Fitting a nanobody to a DUF721 domain-containing protein

A binder at this site has to meet two kinds of chemistry at once. The surface, on a DUF721 domain-containing protein from Ignavibacteriota, is mostly helical and mixes aromatic and aliphatic side chains with glutamates, lysines and polar amides. Covering the oily groups is generally favorable, but covering their polar neighbors costs them water, which the binder must repay with suitable partners.

The target sequence is: MLNKEYKSISEIIKDSAELNVIKQTADEYGVVNRFEEIFPELSKVAKPEKIESGFLTVKVENSVWRSELLYQKENLINKINSFFNKKIVTNIKFK

The starting binder, a nanobody of 113 residues, is: DVQLQASGGGSVQAGGSLRLSCVASQNNVIFALVGWYRQVPGSQRERVALIFLDLKDYAGSVEGRFTISRDNAKNSIYLQMNNLKPEDSAVYYCRALSTKEYWGQGTQVTVSS

All structures and outcomes here come from computation, and none has been measured in the laboratory. Residues are numbered sequentially along each chain, without an antibody numbering scheme. Each mutant makes one replacement in the best design so far and is compared with it.

Could Arg95Trp boost the binder's affinity for the target? No, it is predicted to reduce binding sharply. Arg95, in the binder's CDR3 loop, lies against the target's Glu68 and forms a salt bridge with it. Tryptophan offers a bulky ring and no positive charge, and the mutant cannot be placed reliably on the target. The lost charge pairing is a plausible cause, and the starting design stays.

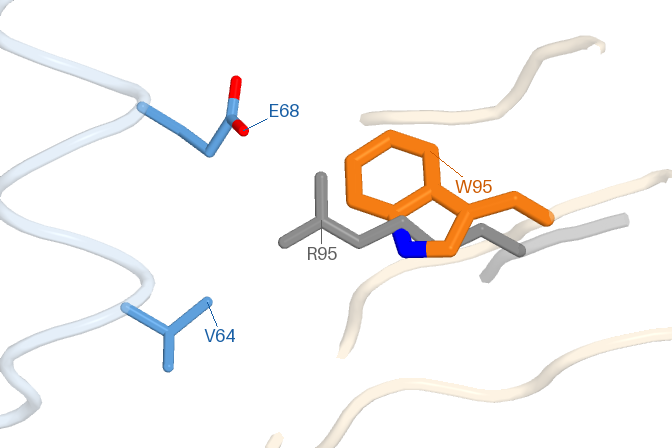
Arg95Trp near the target's Val64 and Glu68, with the old side chain in gray, the new one in orange and target residues in blue. Only one of the repeated predictions is pictured each time, with dashes for its possible hydrogen bonds; only those that persist from model to model count as bonds in the text.

Does Leu97His damage binding to the target? It does; predicted binding suffers badly. The binder's Leu97, also in CDR3, rests against the target's Val64, Trp65 and Glu68. With histidine there, no dependable binding position emerges. A flat, polar ring is probably a poor substitute for leucine beside the oily valine and tryptophan, and leucine is kept.

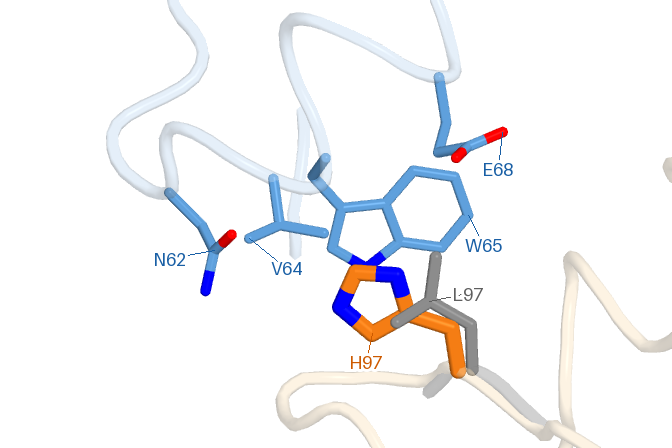
Leu97His beside the target's Asn62, Val64, Trp65 and Glu68.

Is the Phe52Val mutant worth synthesizing if the goal is tighter binding? No, it is expected to bind far worse. Phe52, in the binder's CDR2 loop, sets its ring among the target's Trp65, Leu69, Gln72 and Leu76. Valine is also hydrophobic, but probably too short to span these residues. The mutant's placement becomes uncertain, and it is dropped.

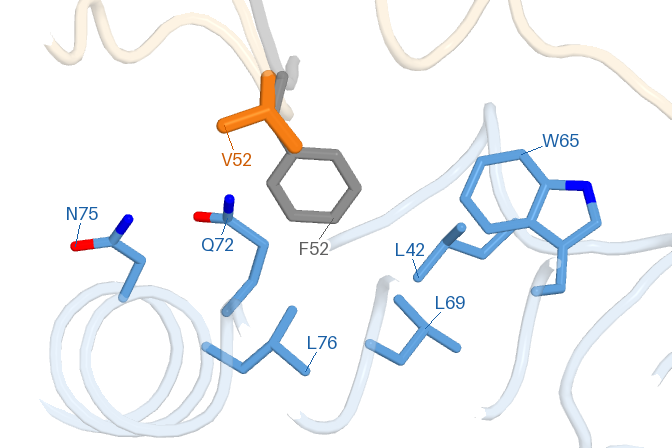
Phe52Val among the target's Leu42, Trp65, Leu69, Gln72, Asn75 and Leu76.

Could Arg95Thr strengthen binding? No, the prediction is a large loss. Threonine is small and polar, yet it leaves the complex as poorly defined as tryptophan did. Neither can reproduce the salt bridge to the target's Glu68. Since a large and a small neutral residue both do badly, arginine's charge and reach seem to be what counts, and it stays.

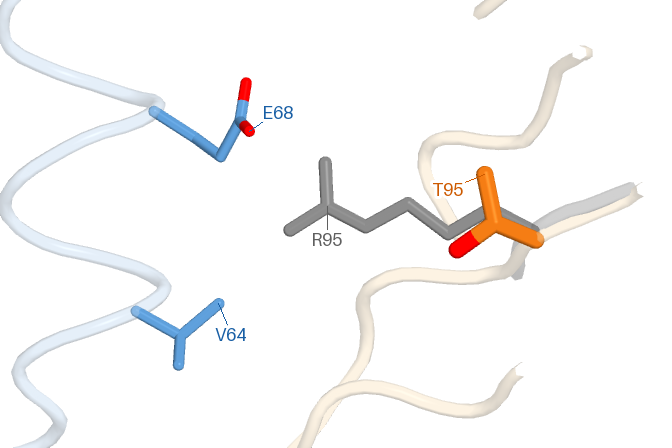
Arg95Thr laid onto the earlier design's pose, near the target's Val64 and Glu68.

Does Leu97Pro weaken the interaction? It does; computed binding falls steeply, and no trustworthy complex is found. Proline is nonpolar, but its ring folds back onto the backbone and cannot extend toward the target's Val64 and Trp65 as leucine does. It may also bend CDR3, where the binder's neighboring Ser98 and Thr99 make backbone hydrogen bonds to the target. Leucine is retained.

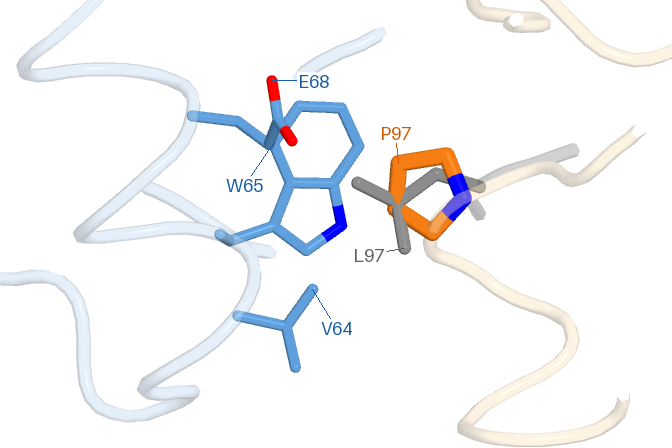
Leu97Pro laid onto the earlier design's pose, beside the target's Val64, Trp65 and Glu68.

Would Leu53Phe be worth making for tighter binding? No, it is predicted to bind worse. The binder's Leu53, in CDR2, nestles against the target's Phe39 and Glu41. A second aromatic ring might seem a natural partner for Phe39, but the mutant has no convincing position on the target. The larger, stiffer side chain may simply not fit, so the starting design stands.

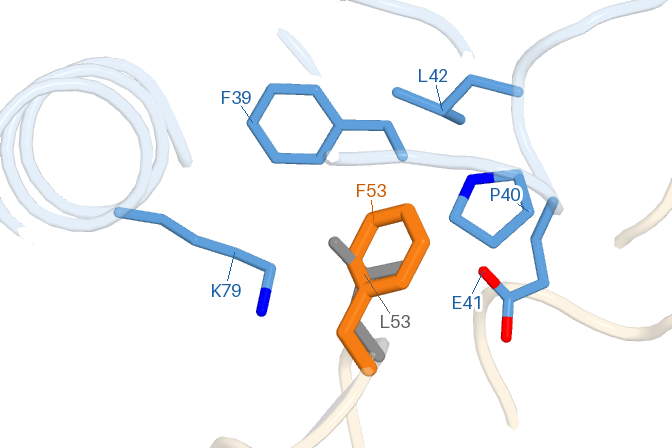
Leu53Phe near the target's Phe39, Pro40, Glu41, Leu42 and Lys79.

Could Leu97Lys raise affinity? No, modelled binding is much weaker. Lysine could in principle pair with the target's Glu68, but how this mutant would sit is left unresolved. It brings a charge to the spot where leucine covers the target's Val64 and Trp65, and burying that charge is likely to be costly. The replacement is discarded.

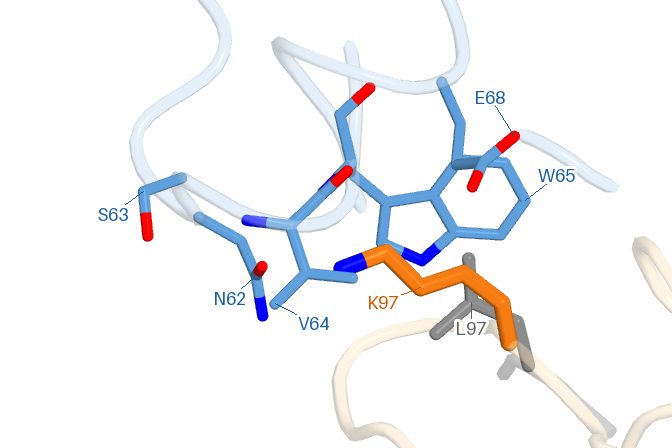
Leu97Lys laid onto the earlier design's pose, near the target's Asn62, Ser63, Val64, Trp65 and Glu68.

Does Leu55Asp harm binding? It doesn't; predicted binding improves. In the binder's CDR2, Leu55 only leans on the target's Asn75. Aspartate hydrogen bonds to that asparagine and forms a salt bridge with the target's Lys79, while the binder's Leu53 also comes to touch Lys79. Engaging the lysine as well as the asparagine probably explains the gain. This mutant becomes the best design so far.

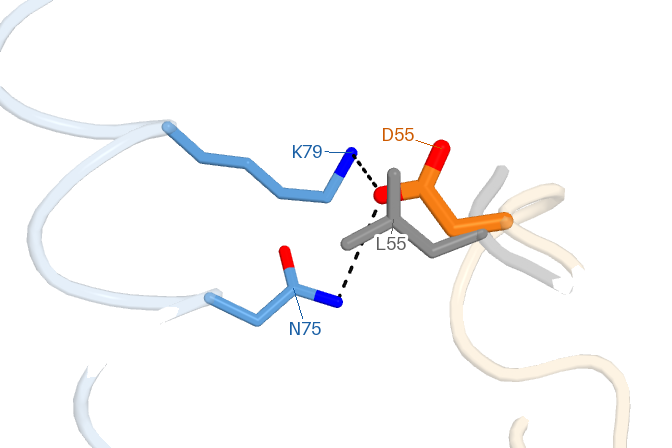
Leu55Asp with the target's Asn75 and Lys79.

Is Asp57Gln worth synthesizing in pursuit of affinity? Yes, it is expected to bind better. The binder's Asp57, in CDR2, began with a hydrogen bond to the target's Tyr71 but now only grazes it. Glutamine is longer and neutral, can both donate and accept hydrogen bonds, and makes one to the target's Gln72. A faint contact seems to have been traded for a useful one, and Gln57 is carried forward with Asp55.

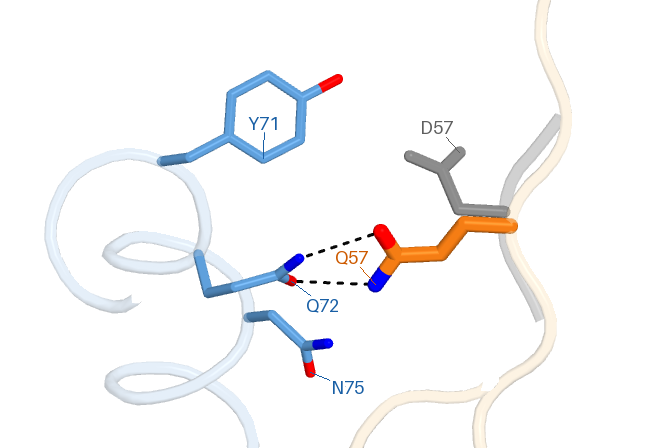
Asp57Gln beside the target's Tyr71, Gln72 and Asn75.

Could Ser98Asp tighten binding? No, predicted binding stays about level. The binder's Ser98, in CDR3, has a backbone hydrogen bond with the target's Trp65, and aspartate keeps it. A bond made through the main chain depends little on the side chain, and the added charge finds no partner. With nothing gained, serine remains.

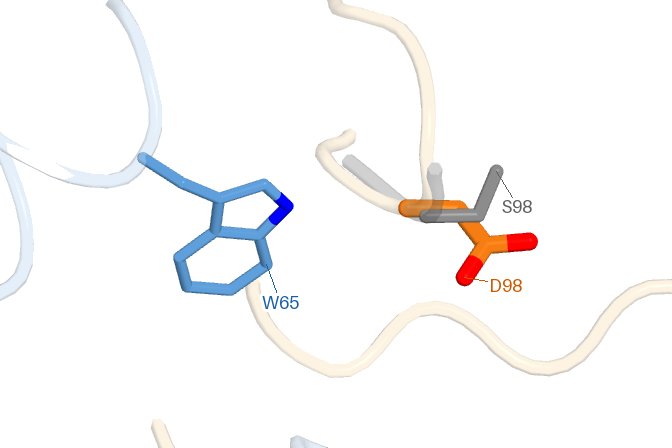
Ser98Asp next to the target's Trp65.

Does Gln57His impair binding? It does; computed binding suffers. Histidine gives up the hydrogen bond to the target's Gln72 and makes one to Asn75 instead, and the binder's Glu101 loses contact with the target's Val64. The two hydrogen bonds are apparently not equivalent, perhaps because a flexible amide meets its partner more comfortably than a rigid ring can. Glutamine stays.

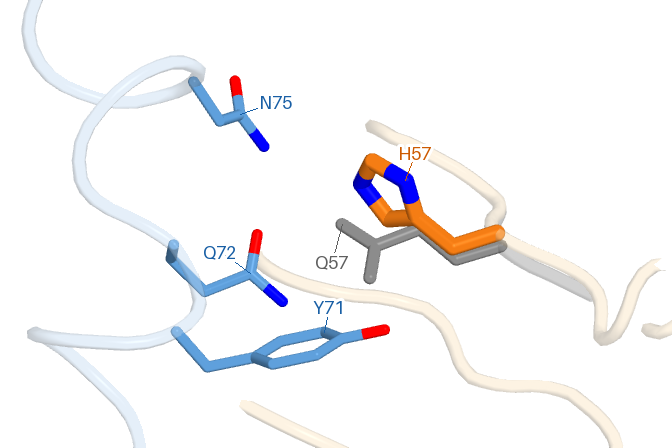
Gln57His beside the target's Tyr71, Gln72 and Asn75.

Is Phe52Tyr a good candidate for tighter binding? No, it is predicted to bind far worse. Tyrosine adds only a hydroxyl to the ring, yet the mutant no longer docks with any certainty. Among the target's Trp65, Leu69 and Leu76, that hydroxyl may lack both room and a hydrogen bonding partner. Together with the valine result, this suggests a closely fitted nonpolar site, and phenylalanine is kept.

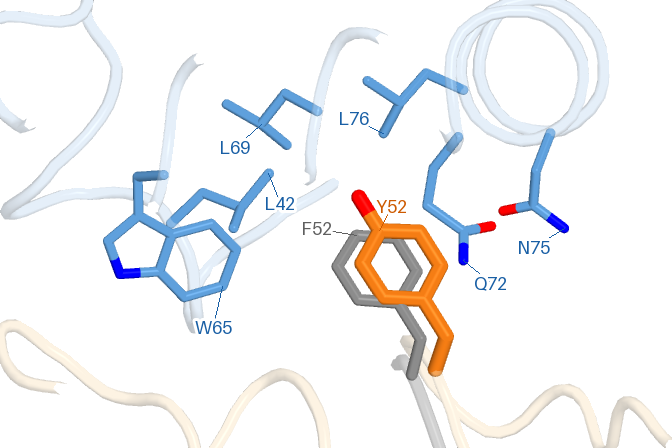
Phe52Tyr among the target's Leu42, Trp65, Leu69, Gln72, Asn75 and Leu76.

Could Ala32Pro improve affinity? Yes, it is expected to boost binding. In the best design so far, the binder's Ala32, in CDR1, touches only the target's Trp65. Proline keeps that contact and reaches Glu41 and Leu42. The binder's Phe52 now meets Leu42 too, although its Glu101 slips off the target's Val64. The ring probably fills spare room in the hydrophobic center and may steady the loop. Pro32 is carried forward.

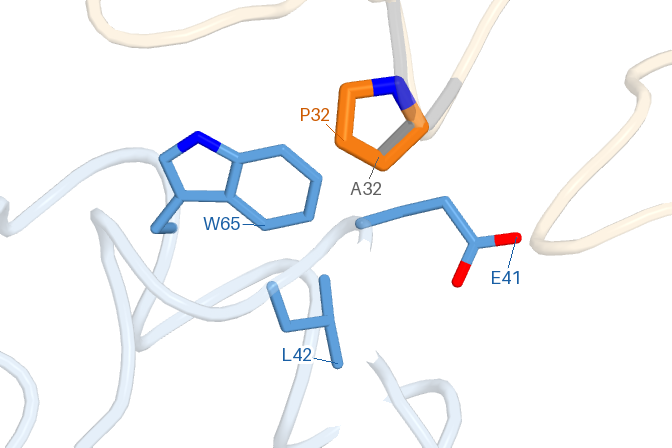
Ala32Pro against the target's Glu41, Leu42 and Trp65.

Does Leu97Gln damage binding? It does; modelled binding weakens. At this stage leucine covers the target's Val64 and Trp65, whereas glutamine holds only Trp65. Its polar tip is presumably a poor match for valine. Like histidine, proline and lysine, it lacks leucine's combination of reach and oiliness, so leucine stays.

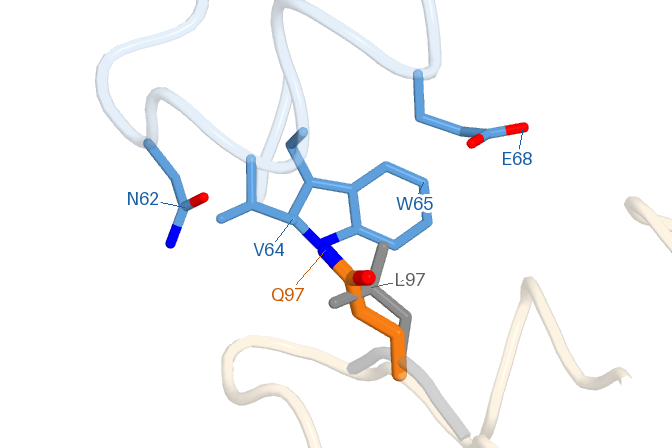
Leu97Gln near the target's Asn62, Val64, Trp65 and Glu68.

Is Asp55Trp worth making if tighter binding is the aim? Yes, it is predicted to bind better. The aspartate's hydrogen bond to the target's Asn75 and salt bridge to Lys79 give way to a broad ring lying across Asn75, Leu76 and Lys79. The binder's Asp54 takes up the salt bridge with Lys79 and is no longer close to the like charge of the target's Glu41. Both aspartate and tryptophan reach Lys79, which the original leucine did not, but tryptophan seems to add coverage while its neighbor supplies the charge. Trp55 joins Pro32 and Gln57 in the best design so far.

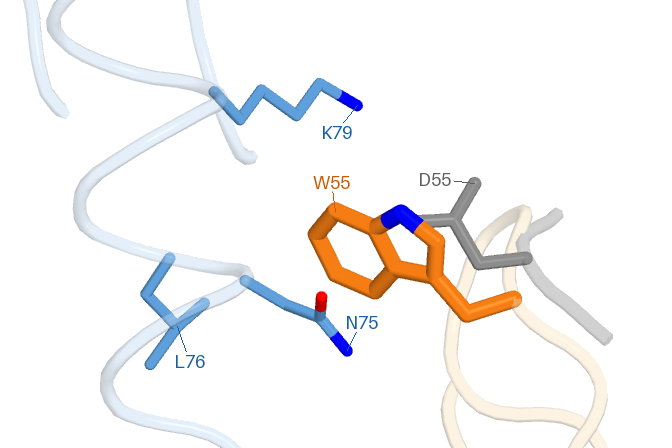
Asp55Trp with the target's Asn75, Leu76 and Lys79.

Could Leu53Asn increase affinity? No, computed binding drops sharply. Asparagine touches and hydrogen bonds to the target's Glu41 and Lys79, but abandons leucine's contact with Phe39. Although the binder's Arg47 gains contact with the target's Tyr71, its Pro32 loses Leu42, its Phe52 loses Leu76, and its Asp54 loses the salt bridge to Lys79. The new hydrogen bonds apparently cannot pay for a loosened hydrophobic center. Leucine is retained.

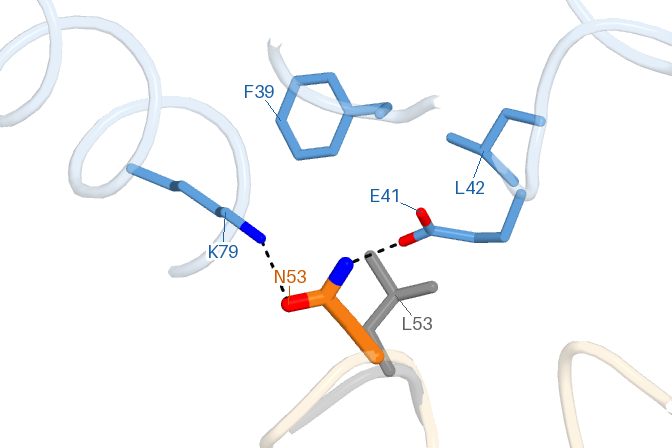
Leu53Asn among the target's Phe39, Glu41, Leu42 and Lys79.

Does Glu101Asp hurt binding? It doesn't; predicted binding is essentially stable. The binder's Glu101, in CDR3, only brushes the target's Val64, and the shorter aspartate does the same. The binder's Trp55 loses its contact with the target's Leu76, with no evident effect on the outcome. Position 101 appears peripheral, and glutamate stays.

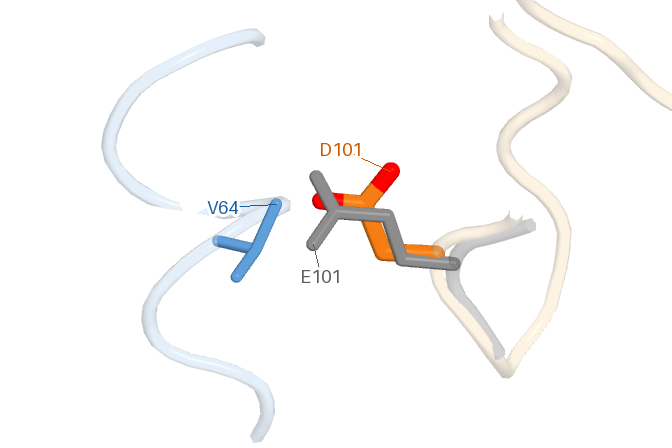
Glu101Asp near the target's Val64.

The best design overall is Ala32Pro + Leu55Trp + Asp57Gln. It is predicted to bind far better than the starting nanobody, and its modelled interface is a confident one.

Its sequence is: DVQLQASGGGSVQAGGSLRLSCVASQNNVIFPLVGWYRQVPGSQRERVALIFLDWKQYAGSVEGRFTISRDNAKNSIYLQMNNLKPEDSAVYYCRALSTKEYWGQGTQVTVSS

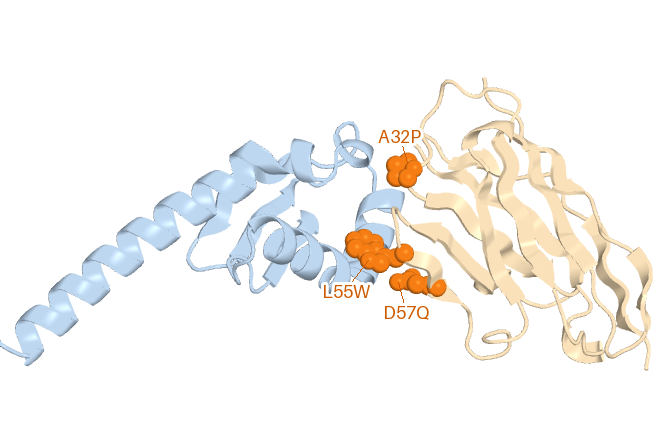
The final complex, with the target in pale blue, the binder in pale orange and the side chains of Ala32Pro + Leu55Trp + Asp57Gln as orange spheres.

For this target, the predictions favor a closely fitted hydrophobic center. The binder needs phenylalanine at 52 against the target's Leu42, Trp65, Leu69 and Leu76, leucine at 53 against Phe39, and leucine at 97 over Val64 and Trp65. Proline at 32 extends that packing, as does tryptophan at 55 across Asn75, Leu76 and Lys79.

Around the center, the predictions favor well-placed polar partners: arginine at 95 for the target's Glu68, and glutamine at 57 for its Gln72. The binder's framework Arg47 also pairs with Glu68, and its Asp54 with Lys79, though neither was varied. Positions 98 and 101 each tolerate aspartate without benefit.

The replacements to avoid, on these predictions, are those that remove the positive charge at 95, bring polar or charged groups to 52, 53 or 97, shrink 52, enlarge 53, or put proline at 97 or histidine at 57. A new hydrogen bond is a poor bargain here when it comes at the expense of the hydrophobic fit.